Mutants of a minibinder against a DUF4166 domain-containing protein

The binder covers a largely hydrophobic, aromatic-rich surface on a DUF4166 domain-containing protein from Planctomycetia. This surface spans a helical stretch and neighbouring loops and strands, with arginines and histidines offering polar partners. The binder has 64 residues and two helices.

Target sequence: MGSEFARLHSRIQEQYGITSVSQSAFIGRGVMEEVWHGRWYTVPFLFLGATRRILFPETGRGIPFEIRNYAYLDDLGRETVTWKRVFEFPRRTRDFDEYFVYSERQGGPVLYAGTHQHLSVDLVFEAATDGSLVVTTTRQQVHVGPFSIPFPRFFSGDAWVRESFDEERQCFLVDVAISNRFWGRILGYRGWFRLERVSCSLEDIPDGVHPIRVVGRH

Starting binder sequence: GFDDLSPKEKLEALRLGYRMITAIYNYLDADAGPSPESEEAQENFAMFQKLMEKFIAQAEKDAQ

Folding the sequences together gives this model.
Amino acid sequence: MGSEFARLHSRIQEQYGITSVSQSAFIGRGVMEEVWHGRWYTVPFLFLGATRRILFPETGRGIPFEIRNYAYLDDLGRETVTWKRVFEFPRRTRDFDEYFVYSERQGGPVLYAGTHQHLSVDLVFEAATDGSLVVTTTRQQVHVGPFSIPFPRFFSGDAWVRESFDEERQCFLVDVAISNRFWGRILGYRGWFRLERVSCSLEDIPDGVHPIRVVGRH
Amino acid sequence: GFDDLSPKEKLEALRLGYRMITAIYNYLDADAGPSPESEEAQENFAMFQKLMEKFIAQAEKDAQ
């Protein structure tokens, strides 16, 4: 993230700056004021995404939200931050787990989704003039057995994410939209959360944070 | 995008999506093997199938 990182608001730098040696985690709670999905024909695909905890079909307003960030070295020695998100919908909770892995080849983080890292997504991070973070997705790959192939564009989720810090409210604001060229808008949410840095050694990291399998072919 | 398609084209797109996603899911599920999340994944995939079959049936009517 280099020079883009230095232009981010200091609280965003803090959130994104934990590593395996930081002895810290972030725990946060907030509210997604709006959670939406696309047209009726996108809903089956949201259930498919739910099989890997990367999408969900539920919508609503004022949805309680939890986020936890844990940093560690994965089984391949790569700096990794797991982002665990929980959306507390009225009828059920939905988990949304992502693994940000530093890639020396890419010079930045790659997003892995799913406990077996079947999907990888290259990210572009940019600092806006007001210190907000904008993240967009580029290349997506599926990793199955010994093979890695491009994820079909017919089903790709092209994400746009904005995260900012509201000085008056002393909270983070997030706005997420995922879309596909053919199917249109798929899923998105907008809301706020507050983060607390907590002491967390590698031994303190809860079960279920590490993926079952890691993929090094990126 | 999808909304701009004719009724027959919508039907074809839904059928293609159903076949492709089912194949992808089956490959991923087989590659993963049993895991703590297997039951949840199967539950969500069953909902995918149910909805896709419902939507295809409706699209067949619309394309007549």
């Amino acid at each position: 993230m280099g020079s883009e990182f230095a232009r981010l608001h200091s609280r965003i730098q803090e959130q994104y700056g934990i590593t395996s040696v930081s002895q810290s985690a972030f725990i946060g709670r907030g509210v997604m004021e709006e959670v939406w999905h696309g047209r009726w024909y996108t809903v089956p695909f949201l259930f498919l995404g739910a099989t890997r905890r990367i999408l969900f079909p539920e919508t609503g307003r004022g949805i309680p939200f939890e986020i936890r960030n844990y940093a560690y070295l994965d089984d391949l020695g790569r700096e990794t931050v797991t982002w665990k998100r929980v959306f507390e919908f009225p009828r059920r909770t939905r988990d949304f787990d992502e693994y940000f892995v530093y890639s020396e080849r890419q010079g930045g983080p790659v997003l892995y989704a799913g406990t077996h890292q079947h999907l990888s997504v290259d990210l572009v991070f940019e600092a806006a003039t007001d210190g907000s973070l904008v993240v967009t997705t580029t290349r997506q790959q599926v990793h199955v057995g010994p093979f890695s192939i491009p994820f079909p564009r017919f089903f790709s989720g092209d994400a746009w994410v904005r995260e900012s810090f509201d000085e008056e409210r002393q909270c983070f604001l997030v706005d997420v939209a995922i879309s596909n060229r053919f199917w249109g808008r798929i899923l998105g949410y907008r809301g706020w959360f507050r983060l607390e840095r907590v002491s967390c050694s590698l031994e303190d990291i809860p079960d279920g944070v590490h993926p079952i399998r890691v993929v090094g072919r990126h | 995008g999808f909304d701009d398609l004719s009724p027959k084209e919508k039907l074809e797109a839904l059928r293609l999506g159903y076949r492709m996603i089912t194949a992808i899911y089956n490959y991923l599920d087989a590659d993963a093997g049993p895991s703590p999340e297997s039951e949840e994944a199967q539950e969500n995939f069953a909902m995918f199938q149910k909805l896709m079959e419902k939507f295809i049936a409706q699209a067949e009517k619309d394309a007549q």

All structures and binding effects described here are computed predictions, not experimental findings. Each mutant is made from, and compared with, the running best, initially the starting binder. Mutations always refer to binder residues.

1. Q: Binder I24 grazes target P152, and binder E43 grazes target R92. Does I24->L + E43->K give better predicted affinity than the running best has?

A: No, about equal predicted affinity, so the pair is not kept. L24 rests on target F151, K43 finds no lasting partner, and binder E40 loses its salt bridge to target R53. These changes may be minor or may offset each other.

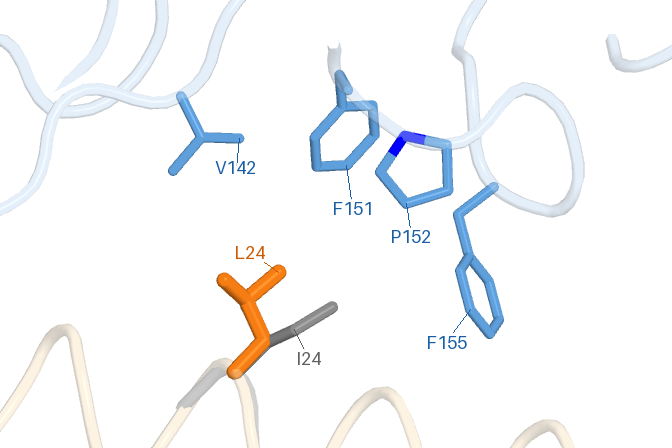
I24->L near target F151, P152 and F155, with the old side chain gray, the new one orange and target residues blue. Dashes in these pictures mark polar contacts in a single prediction; the text goes by what most predictions agree on, which may be fewer bonds.

2. Q: Binder loop residue F2 nestles among target W40, Y41, F182 and W183, with a backbone hydrogen bond to F182. In helix 1, D31 touches target V144, hydrogen-bonds to H118 and the G145 backbone, and salt-bridges to R213. How would you characterise the impact of F2->L + D31->Y on the bound state?

A: The modelled bound state is greatly destabilised, and the pair is dropped. L2 loses target F182, and Y31 has no stable contact. Either loss could be responsible.

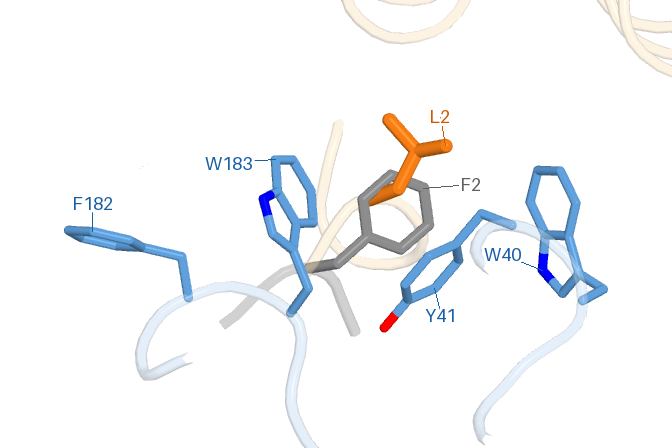
F2->L among target W40, Y41, F182 and W183.

3. Q: Binder F2 sits in that aromatic cluster, while D3 salt-bridges to target R39 and hydrogen-bonds to Y41. What is the binding outcome of F2->Y + D3->T?

A: No meaningful shift is predicted, and the running best stands. Y2 keeps target Y41, F182 and W183, while T3 only packs against Y41. Retaining an aromatic ring probably preserves this anchor.

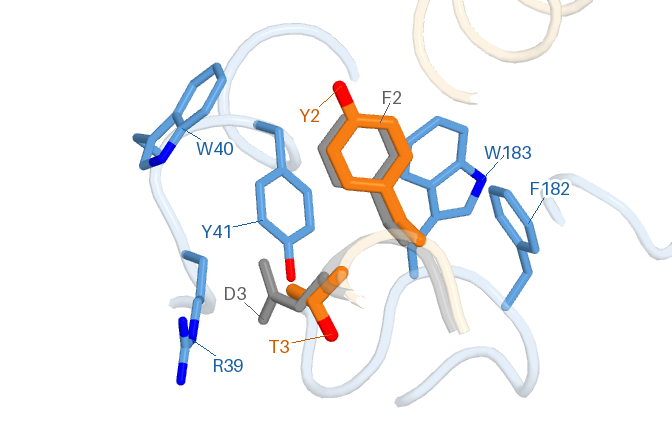
F2->Y + D3->T beside target R39, Y41, F182 and W183.

4. Q: In binder helix 2, N44 lies against target A50 and T51 and hydrogen-bonds to R94. Is N44->K deleterious to binding?

A: No, it is predicted to be neutral and is not kept. K44 retains the packing and hydrogen-bonds to the target A50 backbone, but its positive charge near target R94 may cancel that gain.

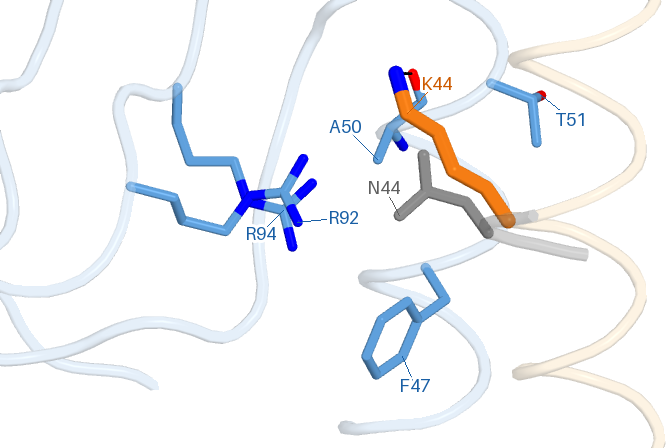
N44->K near target A50, T51 and R94.

5. Q: Binder D31 makes polar links to target H118, G145 and R213 and touches V144. In the computational model, does D31->H tighten or loosen the complex?

A: It tightens the modelled complex and becomes the running best. H31 keeps only the V144 contact, while binder Y25 gains hydrogen bonds to target T51 and R52, and binder L14 meets target W183. The benefit may come from this wider resettling, since the local contacts do not explain it.

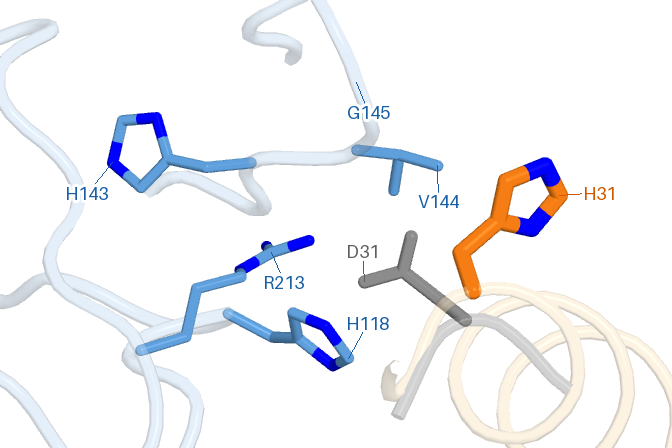
D31->H beside target H118, V144, G145 and R213.

6. Q: S35, in the loop between the binder's helices, has no persistent target contact. Does the S35->T variant enhance binding?

A: No, predicted binding is unaltered, and serine stays. T35 merely brushes target I212, probably too lightly to matter.

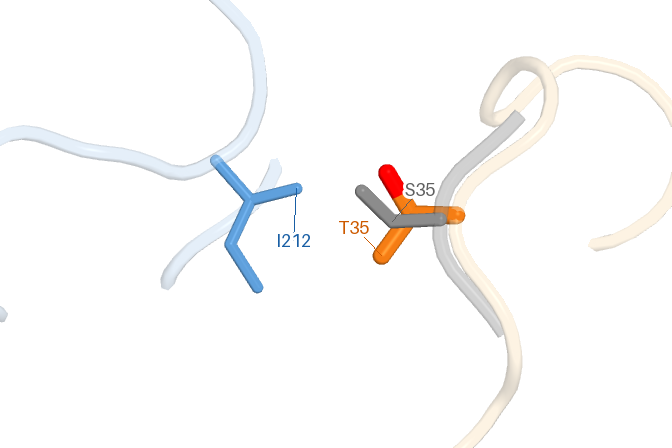
S35->T near target I212.

7. Q: Binder A32 lightly contacts target H116 and H118, while L51 in helix 2 rests on target P44 and F47. Does A32->I + L51->W give better affinity than the running best has?

A: No, much poorer predicted affinity, and both mutations are discarded. I32 holds no steady contact, and W51 adds target V43, but binder L16 and Y25 lose their packing on target F154 and L48, respectively. Extra bulk at either position may shift helix 1.

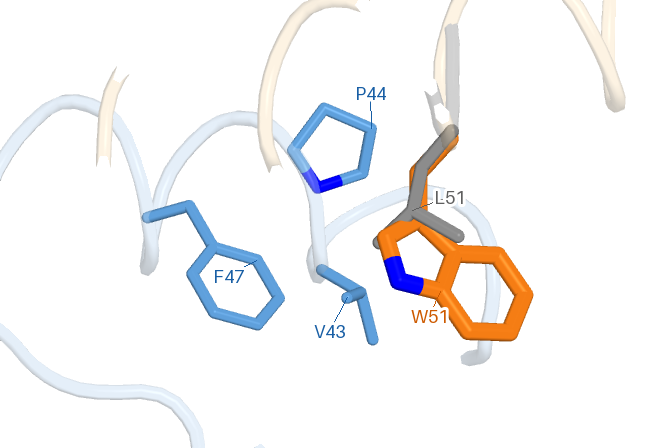
L51->W against target V43, P44 and F47.

8. Q: In binder helix 1, L28 packs against target H118, V142 and V144. How would you characterise the impact of L28->N on the bound state?

A: The computed bound state is essentially unaltered, so leucine remains. N28 keeps only H118, while binder Y27 gains target G145. A hydrophobic side chain appears dispensable here.

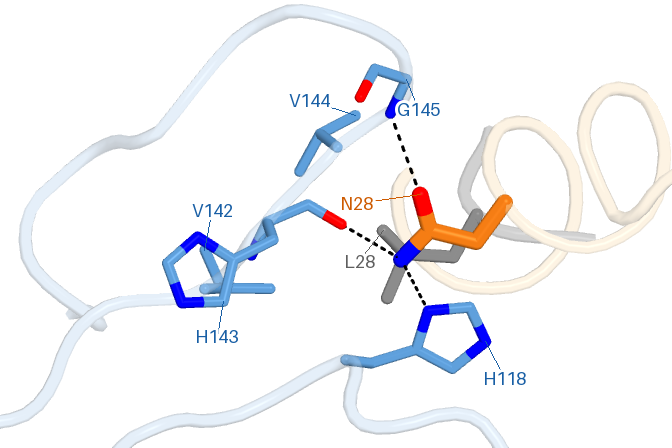
L28->N beside target H118, V142 and V144.

9. Q: Binder loop residue S35 lacks a regular partner on the target. What is the binding outcome of S35->D?

A: No meaningful shift is predicted, and it is not adopted. D35 packs against target I212 to no evident benefit. Together with the threonine result, this suggests a tolerant position.

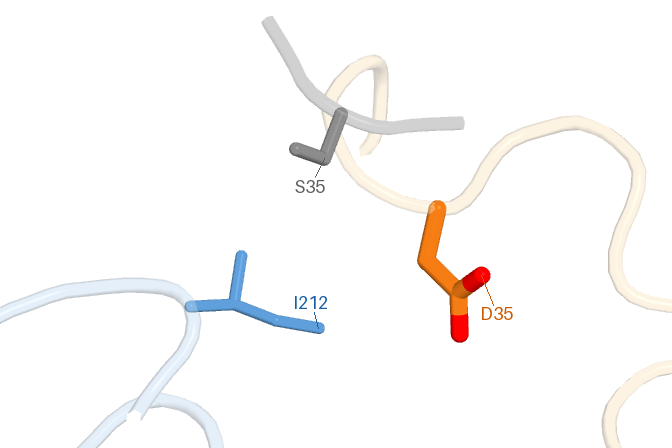
S35->D near target I212.

10. Q: Binder F2 contacts target W40, Y41, F182 and W183, and binder L28 contacts target H118, V142 and V144. Is F2->L + L28->Y deleterious to binding?

A: Yes, strongly deleterious in the model, so it is rejected. Y28 meets target H116 and H118 and hydrogen-bonds to R213. L2 keeps its backbone hydrogen bond but stops packing on W40 and F182. In both mutants containing F2->L, binder D3 also loses target Y41 and binder L5 loses target F182. That casts suspicion on removing the ring, although neither mutant isolates it.

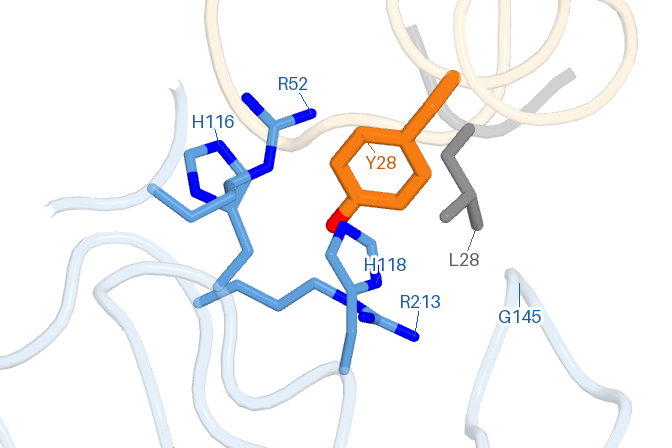
L28->Y near target H116, H118 and R213, with the old binder laid onto the new pose.

11. Q: In binder helix 1, I21 touches target F45, L48 and F155; in helix 2, F55 touches target W40 and P44. In the computational model, does I21->F + F55->D tighten or loosen the complex?

A: Neither; the modelled complex is about as tight, and the running best stands. F21 adds target F151, while D55 keeps only W40. A gain may balance a loss, or both positions may be tolerant.

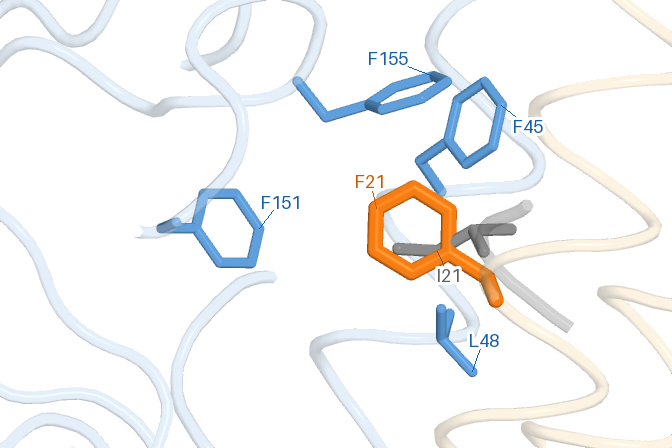
I21->F among target F45, L48, F151 and F155.

12. Q: Binder L51 lies within helix 2, against target P44 and F47. Does the L51->P variant enhance binding?

A: No, it sharply reduces predicted binding and is discarded. The model cannot place this binder on the target reliably. Proline lacks the backbone amide hydrogen that a helix needs, so it probably disrupts helix 2.

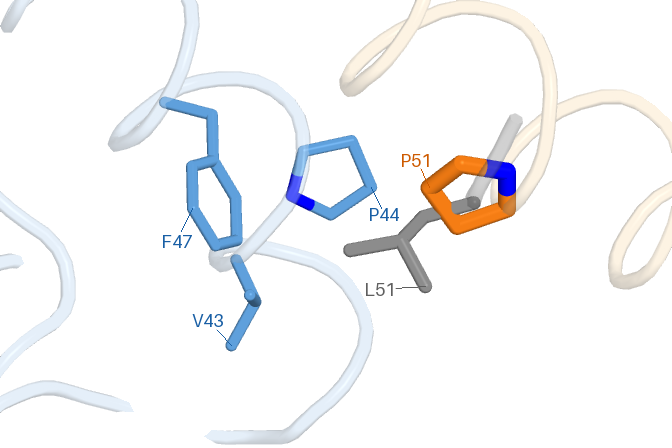
L51->P with target V43, P44 and F47.

13. Q: In binder helix 1, L14 leans on target W183. Does L14->V give better affinity than the running best has?

A: No, predicted affinity is much poorer, and leucine stays. V14 makes no lasting contact, binder F2 loses target W40, and binder L16 loses target F154. Valine is shorter, beta-branched and less suited to helices, so it may unsettle the surrounding packing.

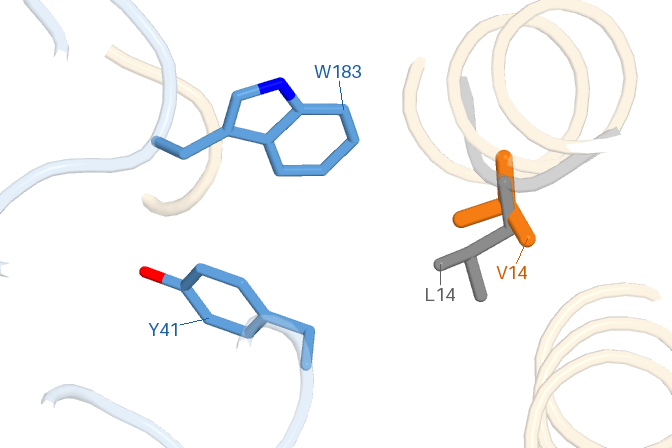
L14->V near target Y41 and W183.

14. Q: Binder I21 sits against target F45, L48 and F155. How would you characterise the impact of I21->G on the bound state?

A: The modelled bound state is stabilised, making this the running best. G21 only skims L48 and F155, but binder E37 and E40 gain salt bridges to target R53. Removing the side chain may let the helices settle differently, despite glycine's usual cost in a helix. Binder L14 also loses target W183, so that contact alone is unlikely to explain the valine result.

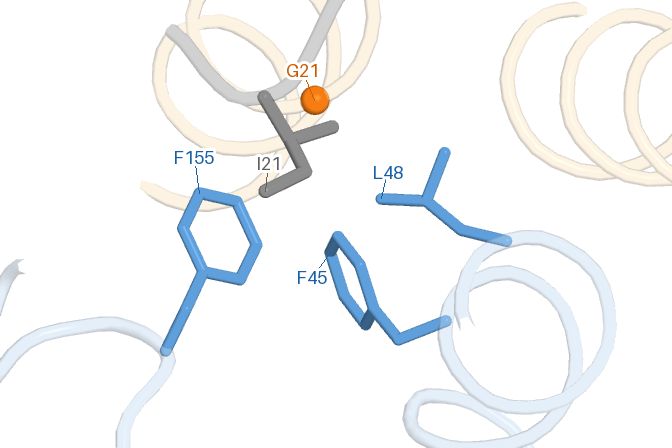
I21->G beside target F45, L48 and F155.

15. Q: Y27 and H31 in binder helix 1 both rest on target V144. Does the Y27->V + H31->D variant enhance binding?

A: Yes, it enhances predicted binding, and both mutations are carried forward. V27 and D31 keep V144, and D31 restores the hydrogen bonds to target H118 and G145 and the salt bridge to R213. Histidine outperforms aspartate in mutant 5, so either the preference depends on the surrounding residues or V27 supplies the gain.

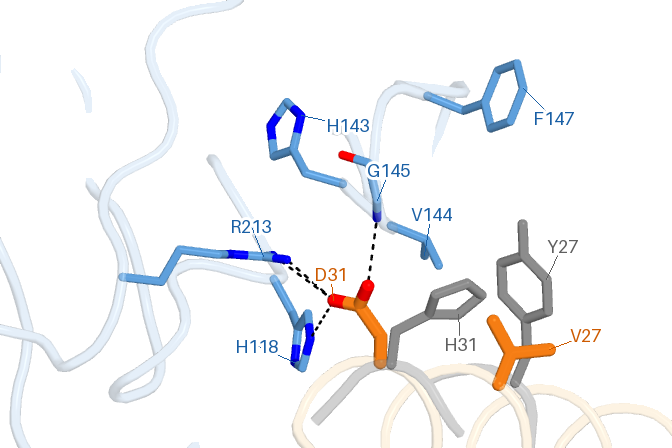
Y27->V + H31->D near target H118, V144, G145 and R213.

The overall best is mutant 15, predicted to bind far better than the start. With position 31 back to aspartate, its net mutations are I21->G + Y27->V.

Final binder sequence: GFDDLSPKEKLEALRLGYRMGTAIYNVLDADAGPSPESEEAQENFAMFQKLMEKFIAQAEKDAQ

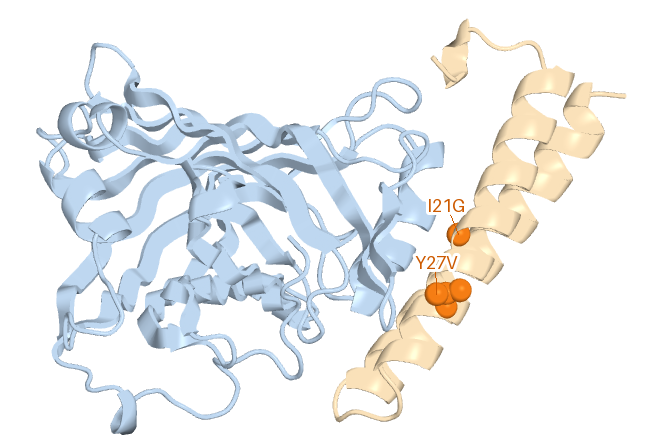
The whole final complex, with the target pale blue, the binder pale orange and side chains that differ from the start as orange spheres.

For this target, the predictions favour an aromatic residue at binder position 2, set against target Y41, F182 and W183, and leucine over valine at 14. Hydrophobic binder L16, M20 and I24 cover the patch around target F154 and F155, while binder F48, L51, M52 and F55 surround target P44. Glycine is favoured over isoleucine at 21.

Among the polar contacts, the predictions favour acidic binder E37 and E40 facing target R53, and binder D31, in combination with V27, facing target H118 and R213. Position 35 tolerates the small polar residues tried. The predictions argue against proline at 51, against adding bulk at 32 and 51 together and, less certainly, against leucine at 2.